# Design review: an antibody Fv against a bacterial sugar metabolism transcriptional regulator

The starting design was an antibody Fv that lay across the strands and neighbouring helices of a bacterial sugar metabolism transcriptional regulator. Every structure here, and every gain, loss or neutral result, was a computational estimate rather than a measurement.

Target: MILSDLRDYLKAKKTVTLNELVIHFEMDGDALRGMLVKWIKKGKVRQLAVGSDCGTTCTKCDPTLTEFYEWKEEQVKDIKTNA

Starting design: VH: QVQLPESGPRLVKPSETLSLTCSVSGELSSFERYYWTWIRQHPGKGLEWIGNINYSGSTNYSPSLKTRLTISIDTSKNQFYLRLNSATAADTAVYYCARHQKVFLPPGETISLKMVWGQGTTVTVSS VL: DIVMTQSPLSLPVTPGEPASISCRSSQSLVHSNNINLLDWYLQKPGQSPQLLIYLARIRDSGVPDRFSGSGSGTYFTLKISRVEAEDVGVYYCMQSLQFPYTFGQGTKVEIK

Numbering runs sequentially along each chain, not by an antibody scheme. In CDR-H3, heavy Gln101 and Val103 met target Thr15, heavy Pro106 rested on target Asn19 and Ile23, and heavy Lys114 formed a salt bridge with target Glu70. Light Ile35, Tyr54 and Ile58 covered a hydrophobic patch comprising target Leu48, Ala49 and Phe68. This design was the first baseline, the running best against which each mutant was judged.

## 1. Heavy Leu113Thr and light Leu55Met

Heavy Leu113Thr with light Leu55Met was computed to weaken binding. The leucines had grazed target Thr15 and Leu48, respectively. The mutant could not be placed reliably, and neither change could be blamed alone. The baseline stood.

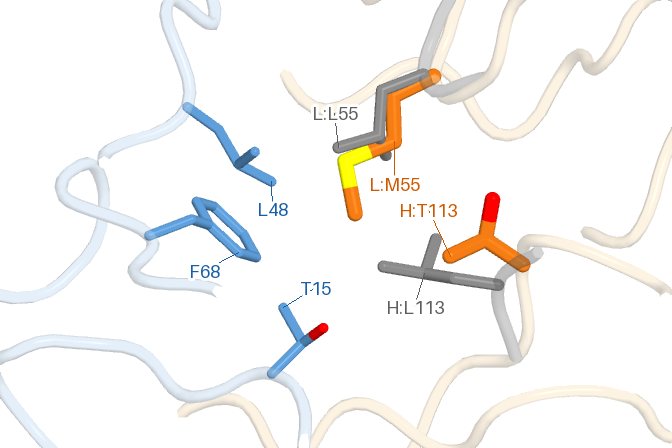
Heavy Leu113Thr and light Leu55Met are overlaid on the earlier pose, with old side chains gray, new ones orange, and target Thr15, Leu48 and Phe68 blue. Throughout, dashed lines are the polar contacts of just the one model drawn; the text follows the consensus of the predictions, so the two can differ.

## 2. Light Ile58Leu and Arg59Pro

The bottom line on light Ile58Leu with Arg59Pro was poorer predicted binding. In CDR-L2, Ile58 had lain against target Leu48 and Ala49, while the backbone of light Arg59 hydrogen-bonded to target Arg46. Proline restricts the backbone and lacks an amide hydrogen, so it may have disturbed the loop, but the paired changes and an uncertain pose left the cause open. Both were dropped.

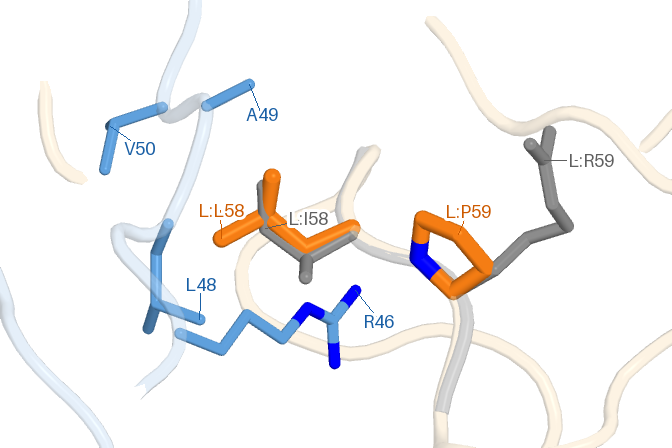
Light Ile58Leu and Arg59Pro are overlaid on the earlier pose beside target Arg46, Leu48, Ala49 and Val50.

## 3. Heavy Phe104Gly

On this prediction, heavy Phe104Gly would make binding weaker. The phenylalanine had only brushed target Thr17 and Glu20, yet the mutant found no dependable pose. Glycine's flexibility may have loosened CDR-H3, and the change was not kept.

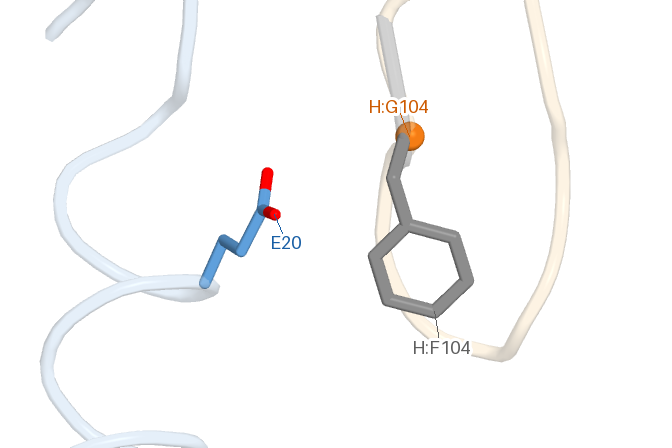
Heavy Phe104Gly is overlaid on the earlier pose near target Glu20.

## 4. Heavy Phe104Leu

The verdict on heavy Phe104Leu was essentially unchanged predicted binding. Leucine skimmed target Thr17 and Glu20 as phenylalanine had, suggesting that the aromatic ring was dispensable. The baseline retained phenylalanine.

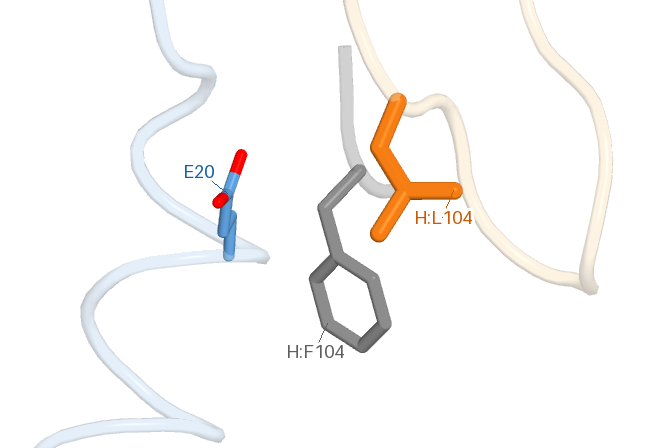
Heavy Phe104Leu is shown with target Glu20.

## 5. Heavy Leu113Asp

Weaker binding was computed for heavy Leu113Asp. This CDR-H3 leucine had made marginal contact with target Thr15, and the mutant's placement was uncertain. A charged carboxylate is costly to shield from water and may have suited the site poorly. Leucine stayed.

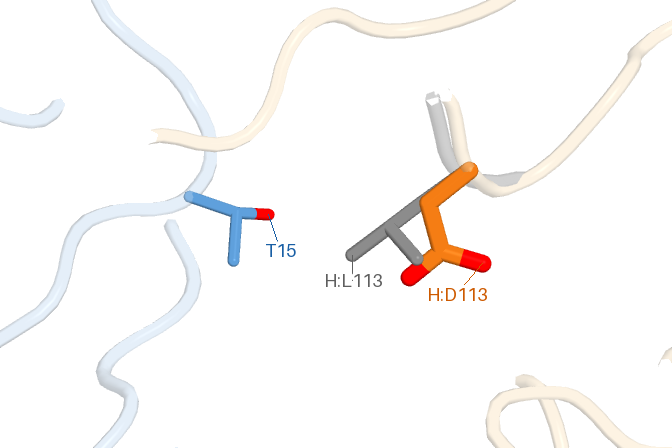
Heavy Leu113Asp is overlaid on the earlier pose near target Thr15.

## 6. Heavy Phe104Ile

For heavy Phe104Ile, the bottom line was that modelled binding stayed about the same. Isoleucine kept the glancing contact with target Thr17 and Glu20. Taken with leucine and glycine, this suggested that having a substantial side chain mattered more than its shape. The baseline held.

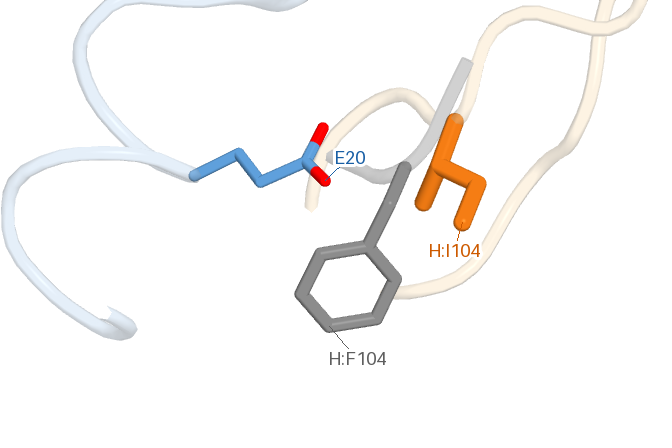
Heavy Phe104Ile is shown with target Glu20.

## 7. Light Ser61Trp

The prediction was that light Ser61Trp would make binding stronger. In CDR-L2, serine had scarcely reached target Arg46. Tryptophan packed against target Arg46, Glu70 and Lys72 and hydrogen-bonded to Glu70. Its broad ring probably suited the aliphatic stems of these charged residues while also supplying a hydrogen-bond donor.

The pose shifted, bringing light Ile35 against target Val50 and giving light Tyr54 a hydrogen bond to target Arg46. This mutant became the baseline.

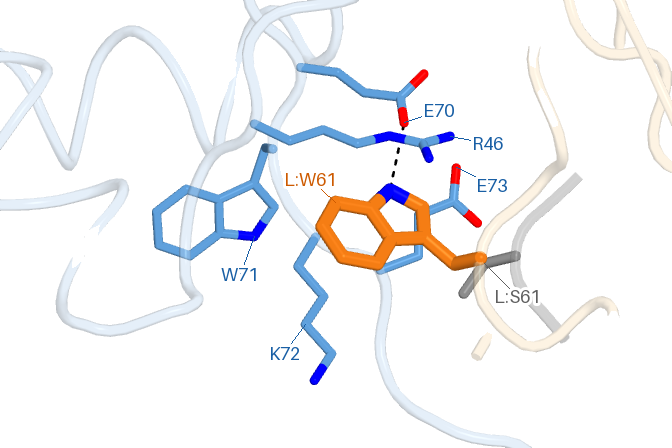
Light Ser61Trp is shown with target Arg46, Glu70, Trp71, Lys72 and Glu73.

## 8. Heavy Gln101Asn

The computed verdict on heavy Gln101Asn was roughly unchanged binding. Glutamine had hydrogen-bonded to the backbone and side chain of target Thr15, whereas the shorter asparagine only grazed target Lys13, Lys14 and Thr15. Light Ile35 also lost its packing with target Val50, and light Trp61 with target Glu70. The contacts did not explain why these losses were tolerated. Glutamine was retained.

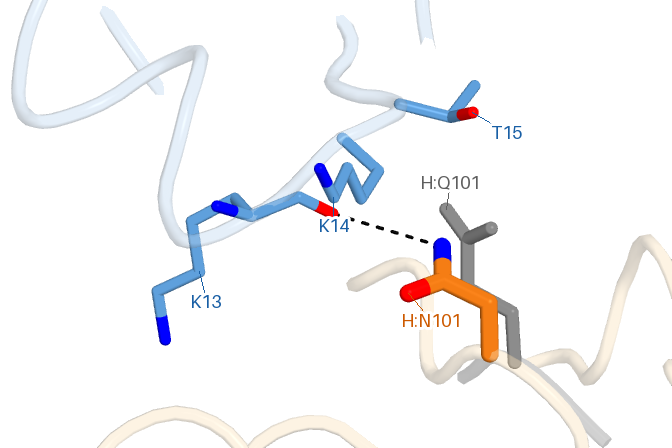
Heavy Gln101Asn is shown with target Lys13, Lys14 and Thr15.

## 9. Heavy Pro106Thr

Heavy Pro106Thr was computed to tighten binding. In the baseline, proline had rested on target Asn19 and Leu65, and threonine kept only Leu65. However, the backbone of heavy Leu105 gained a hydrogen bond to target Asn19, and heavy Pro107 settled against target Ile23, although light Ile35 lost its packing with target Val50. Removing the proline ring may have let CDR-H3 fit the target helix better. The change was carried forward.

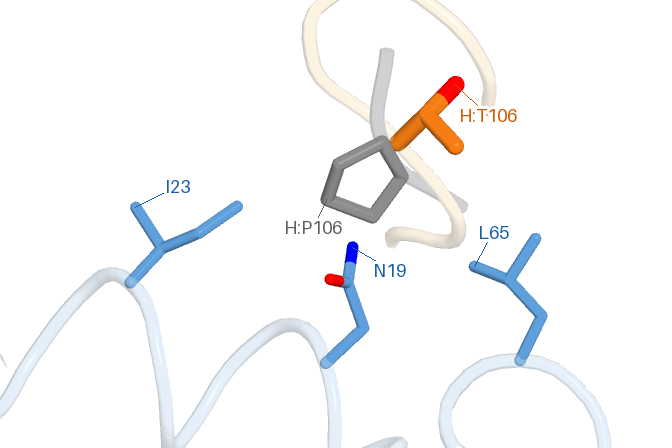
Heavy Pro106Thr is shown with target Asn19, Ile23 and Leu65.

## 10. Heavy Lys114Gly and light Trp61Ser

The bottom line on heavy Lys114Gly with light Trp61Ser was far poorer predicted binding. The lysine had formed salt bridges with target Glu70 and Glu73. The tryptophan had hydrogen-bonded to target Glu70 and lain against Arg46, Lys72 and Glu73. No trustworthy pose remained, plausibly because both chains lost their hold on the same patch, though this mutant could not apportion the loss. Neither change was kept.

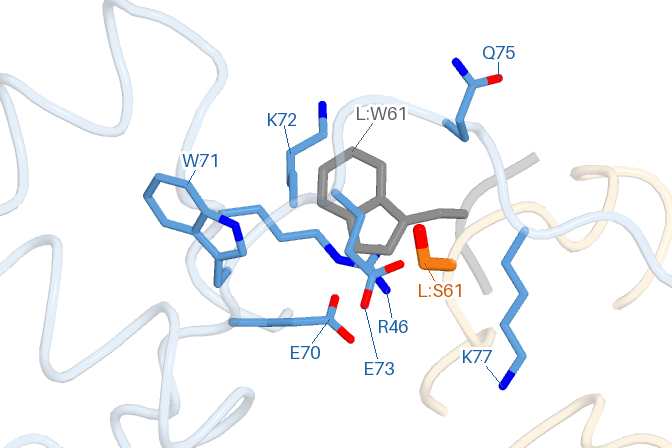
Light Trp61Ser is shown with target residues including Arg46, Glu70, Lys72 and Glu73.

## 11. Light Trp61Lys

On this prediction, light Trp61Lys would make binding much weaker. Lysine might in principle have paired with target Glu70 or Glu73, but the mutant could not be positioned with confidence. It lacked tryptophan's flat packing surface, and its charge may have been repelled by target Arg46 and Lys72. Tryptophan stayed.

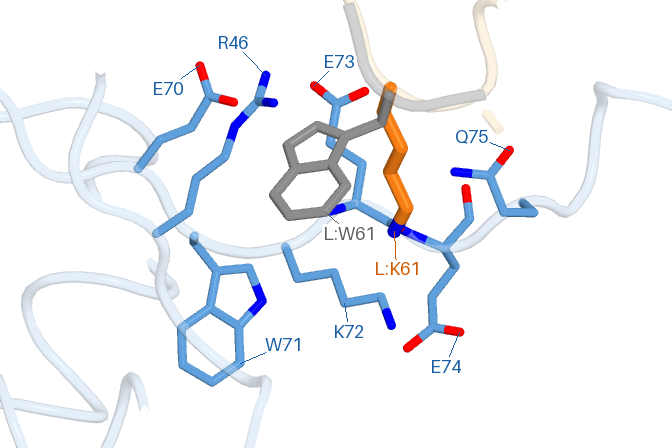
Light Trp61Lys is overlaid on the earlier pose beside target Arg46 and Glu70 through Gln75.

## 12. Heavy Phe104Tyr and Leu113Ile

The verdict on heavy Phe104Tyr with Leu113Ile was improved predicted binding. Isoleucine packed against target Thr15, which leucine had only brushed. Tyrosine skimmed target Thr17 and Glu20, without the hydrogen bond that phenylalanine's backbone had made to Thr17.

Elsewhere, heavy Ser30 met target Lys14, heavy Arg33 hydrogen-bonded to the backbone of target Lys13, and heavy Arg99 paired with target Glu73 in place of heavy Lys114. Heavy Thr106 and light Ile58 lost their packing with target Leu65 and Ala49, respectively. Isoleucine's branching may have fitted the threonine better, but neither change was isolated. Both entered the baseline.

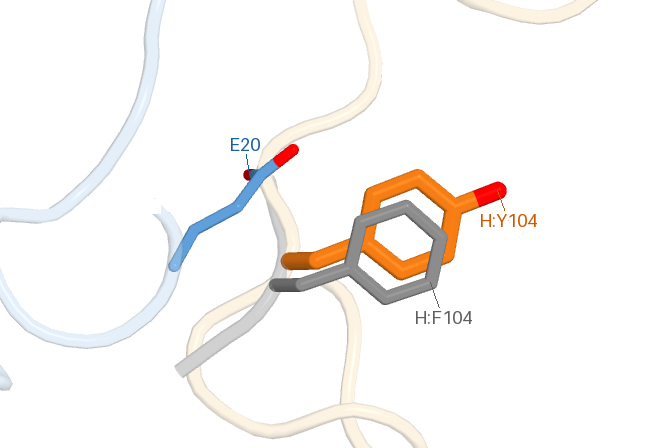
Heavy Phe104Tyr is shown with target Glu20.

## 13. Light Asn34Gly and Asp60Gln

Tighter binding was computed for light Asn34Gly with Asp60Gln. In CDR-L1, asparagine's packing against target Ser52 gave way to a backbone-to-backbone hydrogen bond with target Asp53, perhaps allowed by glycine's wider range of conformations. In CDR-L2, aspartate had grazed target Arg46, whereas the longer, neutral glutamine hydrogen-bonded to target Glu73.

The pose shifted. Light Val30 met target Asp53, heavy Lys114 regained target Glu73 from heavy Arg99, and the backbone of heavy Tyr104 bonded to target Thr17. Heavy Ser30 left target Lys14, and heavy Gln101 lost its bond to the backbone of target Thr15. Both changes were carried forward, their separate shares unknown.

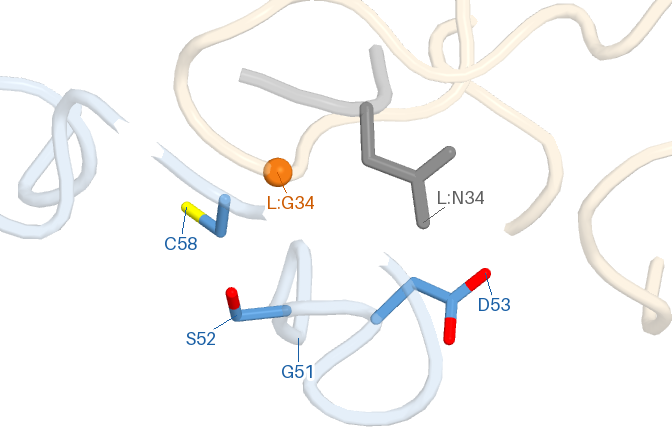
Light Asn34Gly is shown with target Gly51, Ser52, Asp53 and Cys58.

## 14. Heavy Lys114Val

For heavy Lys114Val, the bottom line was poorer modelled binding. Lysine had bridged target Glu70 and Glu73, while the short, uncharged valine made no lasting contact. Light Gln60 and Trp61 also lost their contacts with target Glu73, suggesting that the positive charge helped organize this acidic patch. Lysine was retained.

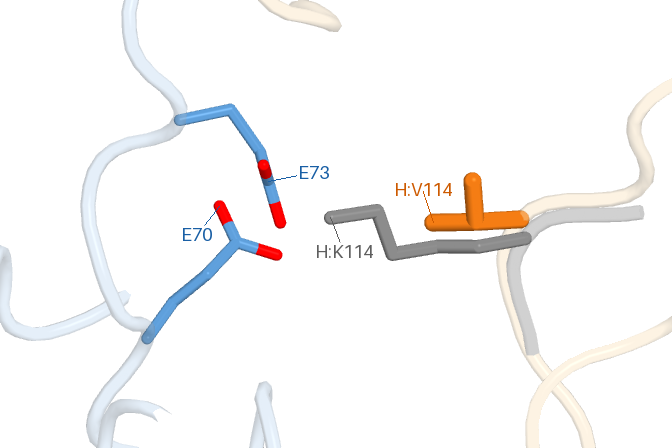
Heavy Lys114Val is shown with target Glu70 and Glu73.

## 15. Light Trp61Ser

The prediction was that light Trp61Ser alone would make binding weaker. Serine kept none of tryptophan's contacts with target Arg46, Glu70, Lys72 and Glu73. Heavy Lys114 also lost its packing with target Glu70, and both it and light Gln60 let go of target Glu73. New packing of heavy Arg33 against target Lys14 and heavy Tyr104 against target Glu20 did not compensate. The tryptophan and lysine appeared to support each other, and the baseline stood.

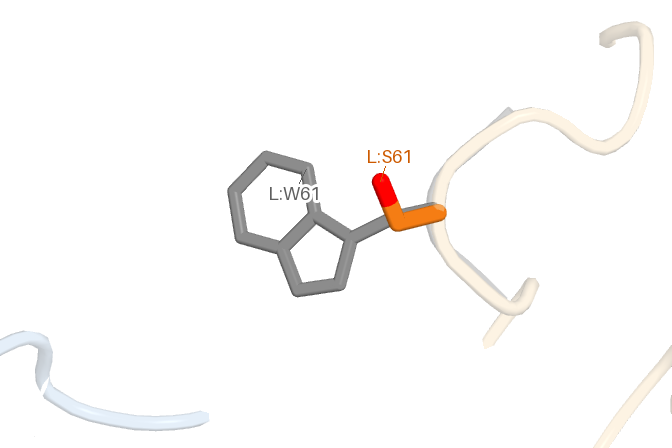
Light Trp61Ser is shown with the old binder overlaid on the new pose and no target residue drawn.

## 16. Heavy Ser29Thr

The verdict on heavy Ser29Thr was little change in predicted binding. Either residue at this CDR-H1 position only brushed target Ala12 and Lys14, so the extra methyl group apparently found little to do. Serine stayed.

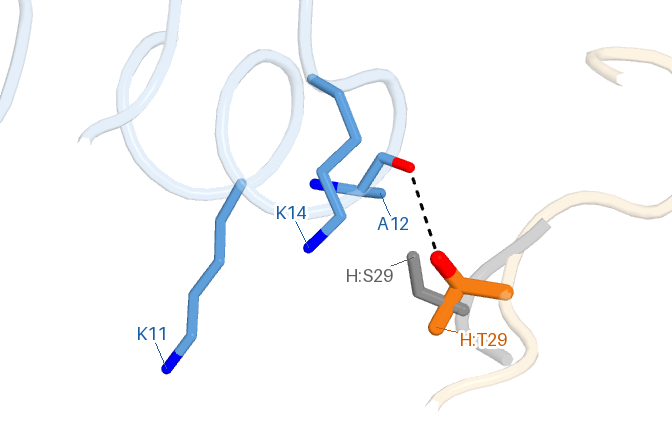
Heavy Ser29Thr is shown with target Lys11, Ala12 and Lys14.

## 17. Heavy Ser29Ala and Val103Ser

Heavy Ser29Ala with Val103Ser was computed to weaken binding. Alanine lost the faint contact with target Ala12 and Lys14. Heavy Ser103 still lay against target Thr15 and added a hydrogen bond to its backbone, but gave up valine's packing with target Phe68.

Heavy Ser30 and Leu105 lost hydrogen bonds to target Ala12 and Asn19, respectively. Heavy Arg33 and Gln101 moved against target Lys14, the arginine bringing like charges together. Lost hydrophobic contact may have contributed, but the changes were not separated. Neither was kept.

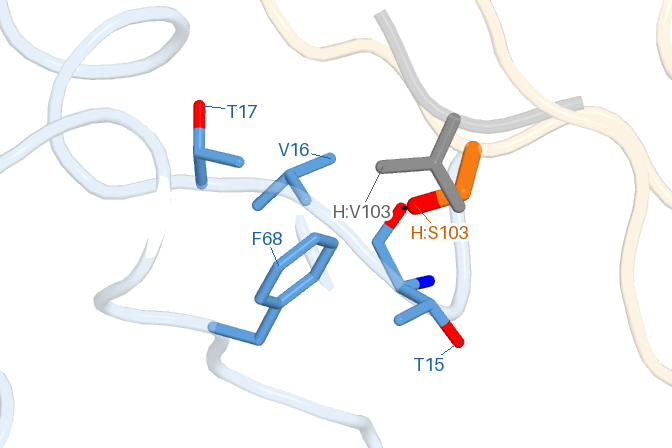
Heavy Val103Ser is shown with target Thr15, Val16, Thr17 and Phe68.

## The final design and what the target wanted

The best design was mutant 13, predicted to bind far better than the start. It carried heavy Phe104Tyr, Pro106Thr and Leu113Ile with light Asn34Gly, Asp60Gln and Ser61Trp.

Final design: VH: QVQLPESGPRLVKPSETLSLTCSVSGELSSFERYYWTWIRQHPGKGLEWIGNINYSGSTNYSPSLKTRLTISIDTSKNQFYLRLNSATAADTAVYYCARHQKVYLTPGETISIKMVWGQGTTVTVSS VL: DIVMTQSPLSLPVTPGEPASISCRSSQSLVHSNGINLLDWYLQKPGQSPQLLIYLARIRQWGVPDRFSGSGSGTYFTLKISRVEAEDVGVYYCMQSLQFPYTFGQGTKVEIK

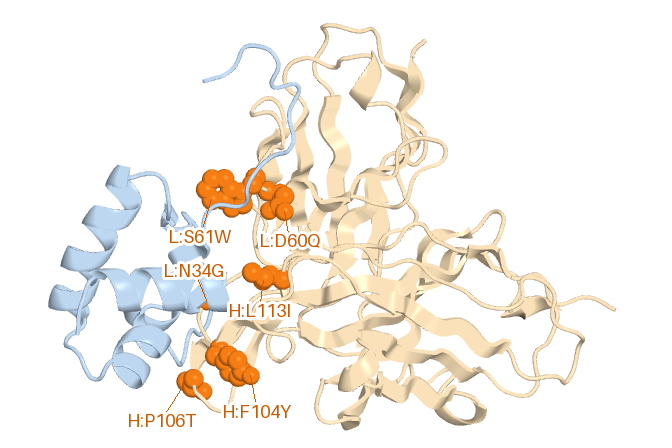
The final complex is shown with the target pale blue, the binder pale orange and the side chains that differ from the start as orange spheres.

The predictions most clearly favored a joint hold on target Arg46, Glu70, Lys72 and Glu73, with a large aromatic hydrogen-bond donor at light 61 and a long, positive side chain at heavy 114. Hydrophobic residues, including heavy Val103 and light Ile35 and Ile58, covered target Leu48, Val50 and Phe68, though none of those named was tested alone.

In CDR-H3, they favored threonine over proline at heavy 106, a bulky residue of no particular shape at heavy 104, and probably a branched hydrophobic one at heavy 113. Light Gly34 and Gln60 were favored as a pair, while heavy 29 and 101 tolerated conservative changes.

They argued against serine or lysine at light 61, valine at heavy 114, glycine at heavy 104 and aspartate at heavy 113. Proline at light 59 and serine at heavy 103 were suspect only on the evidence of paired changes.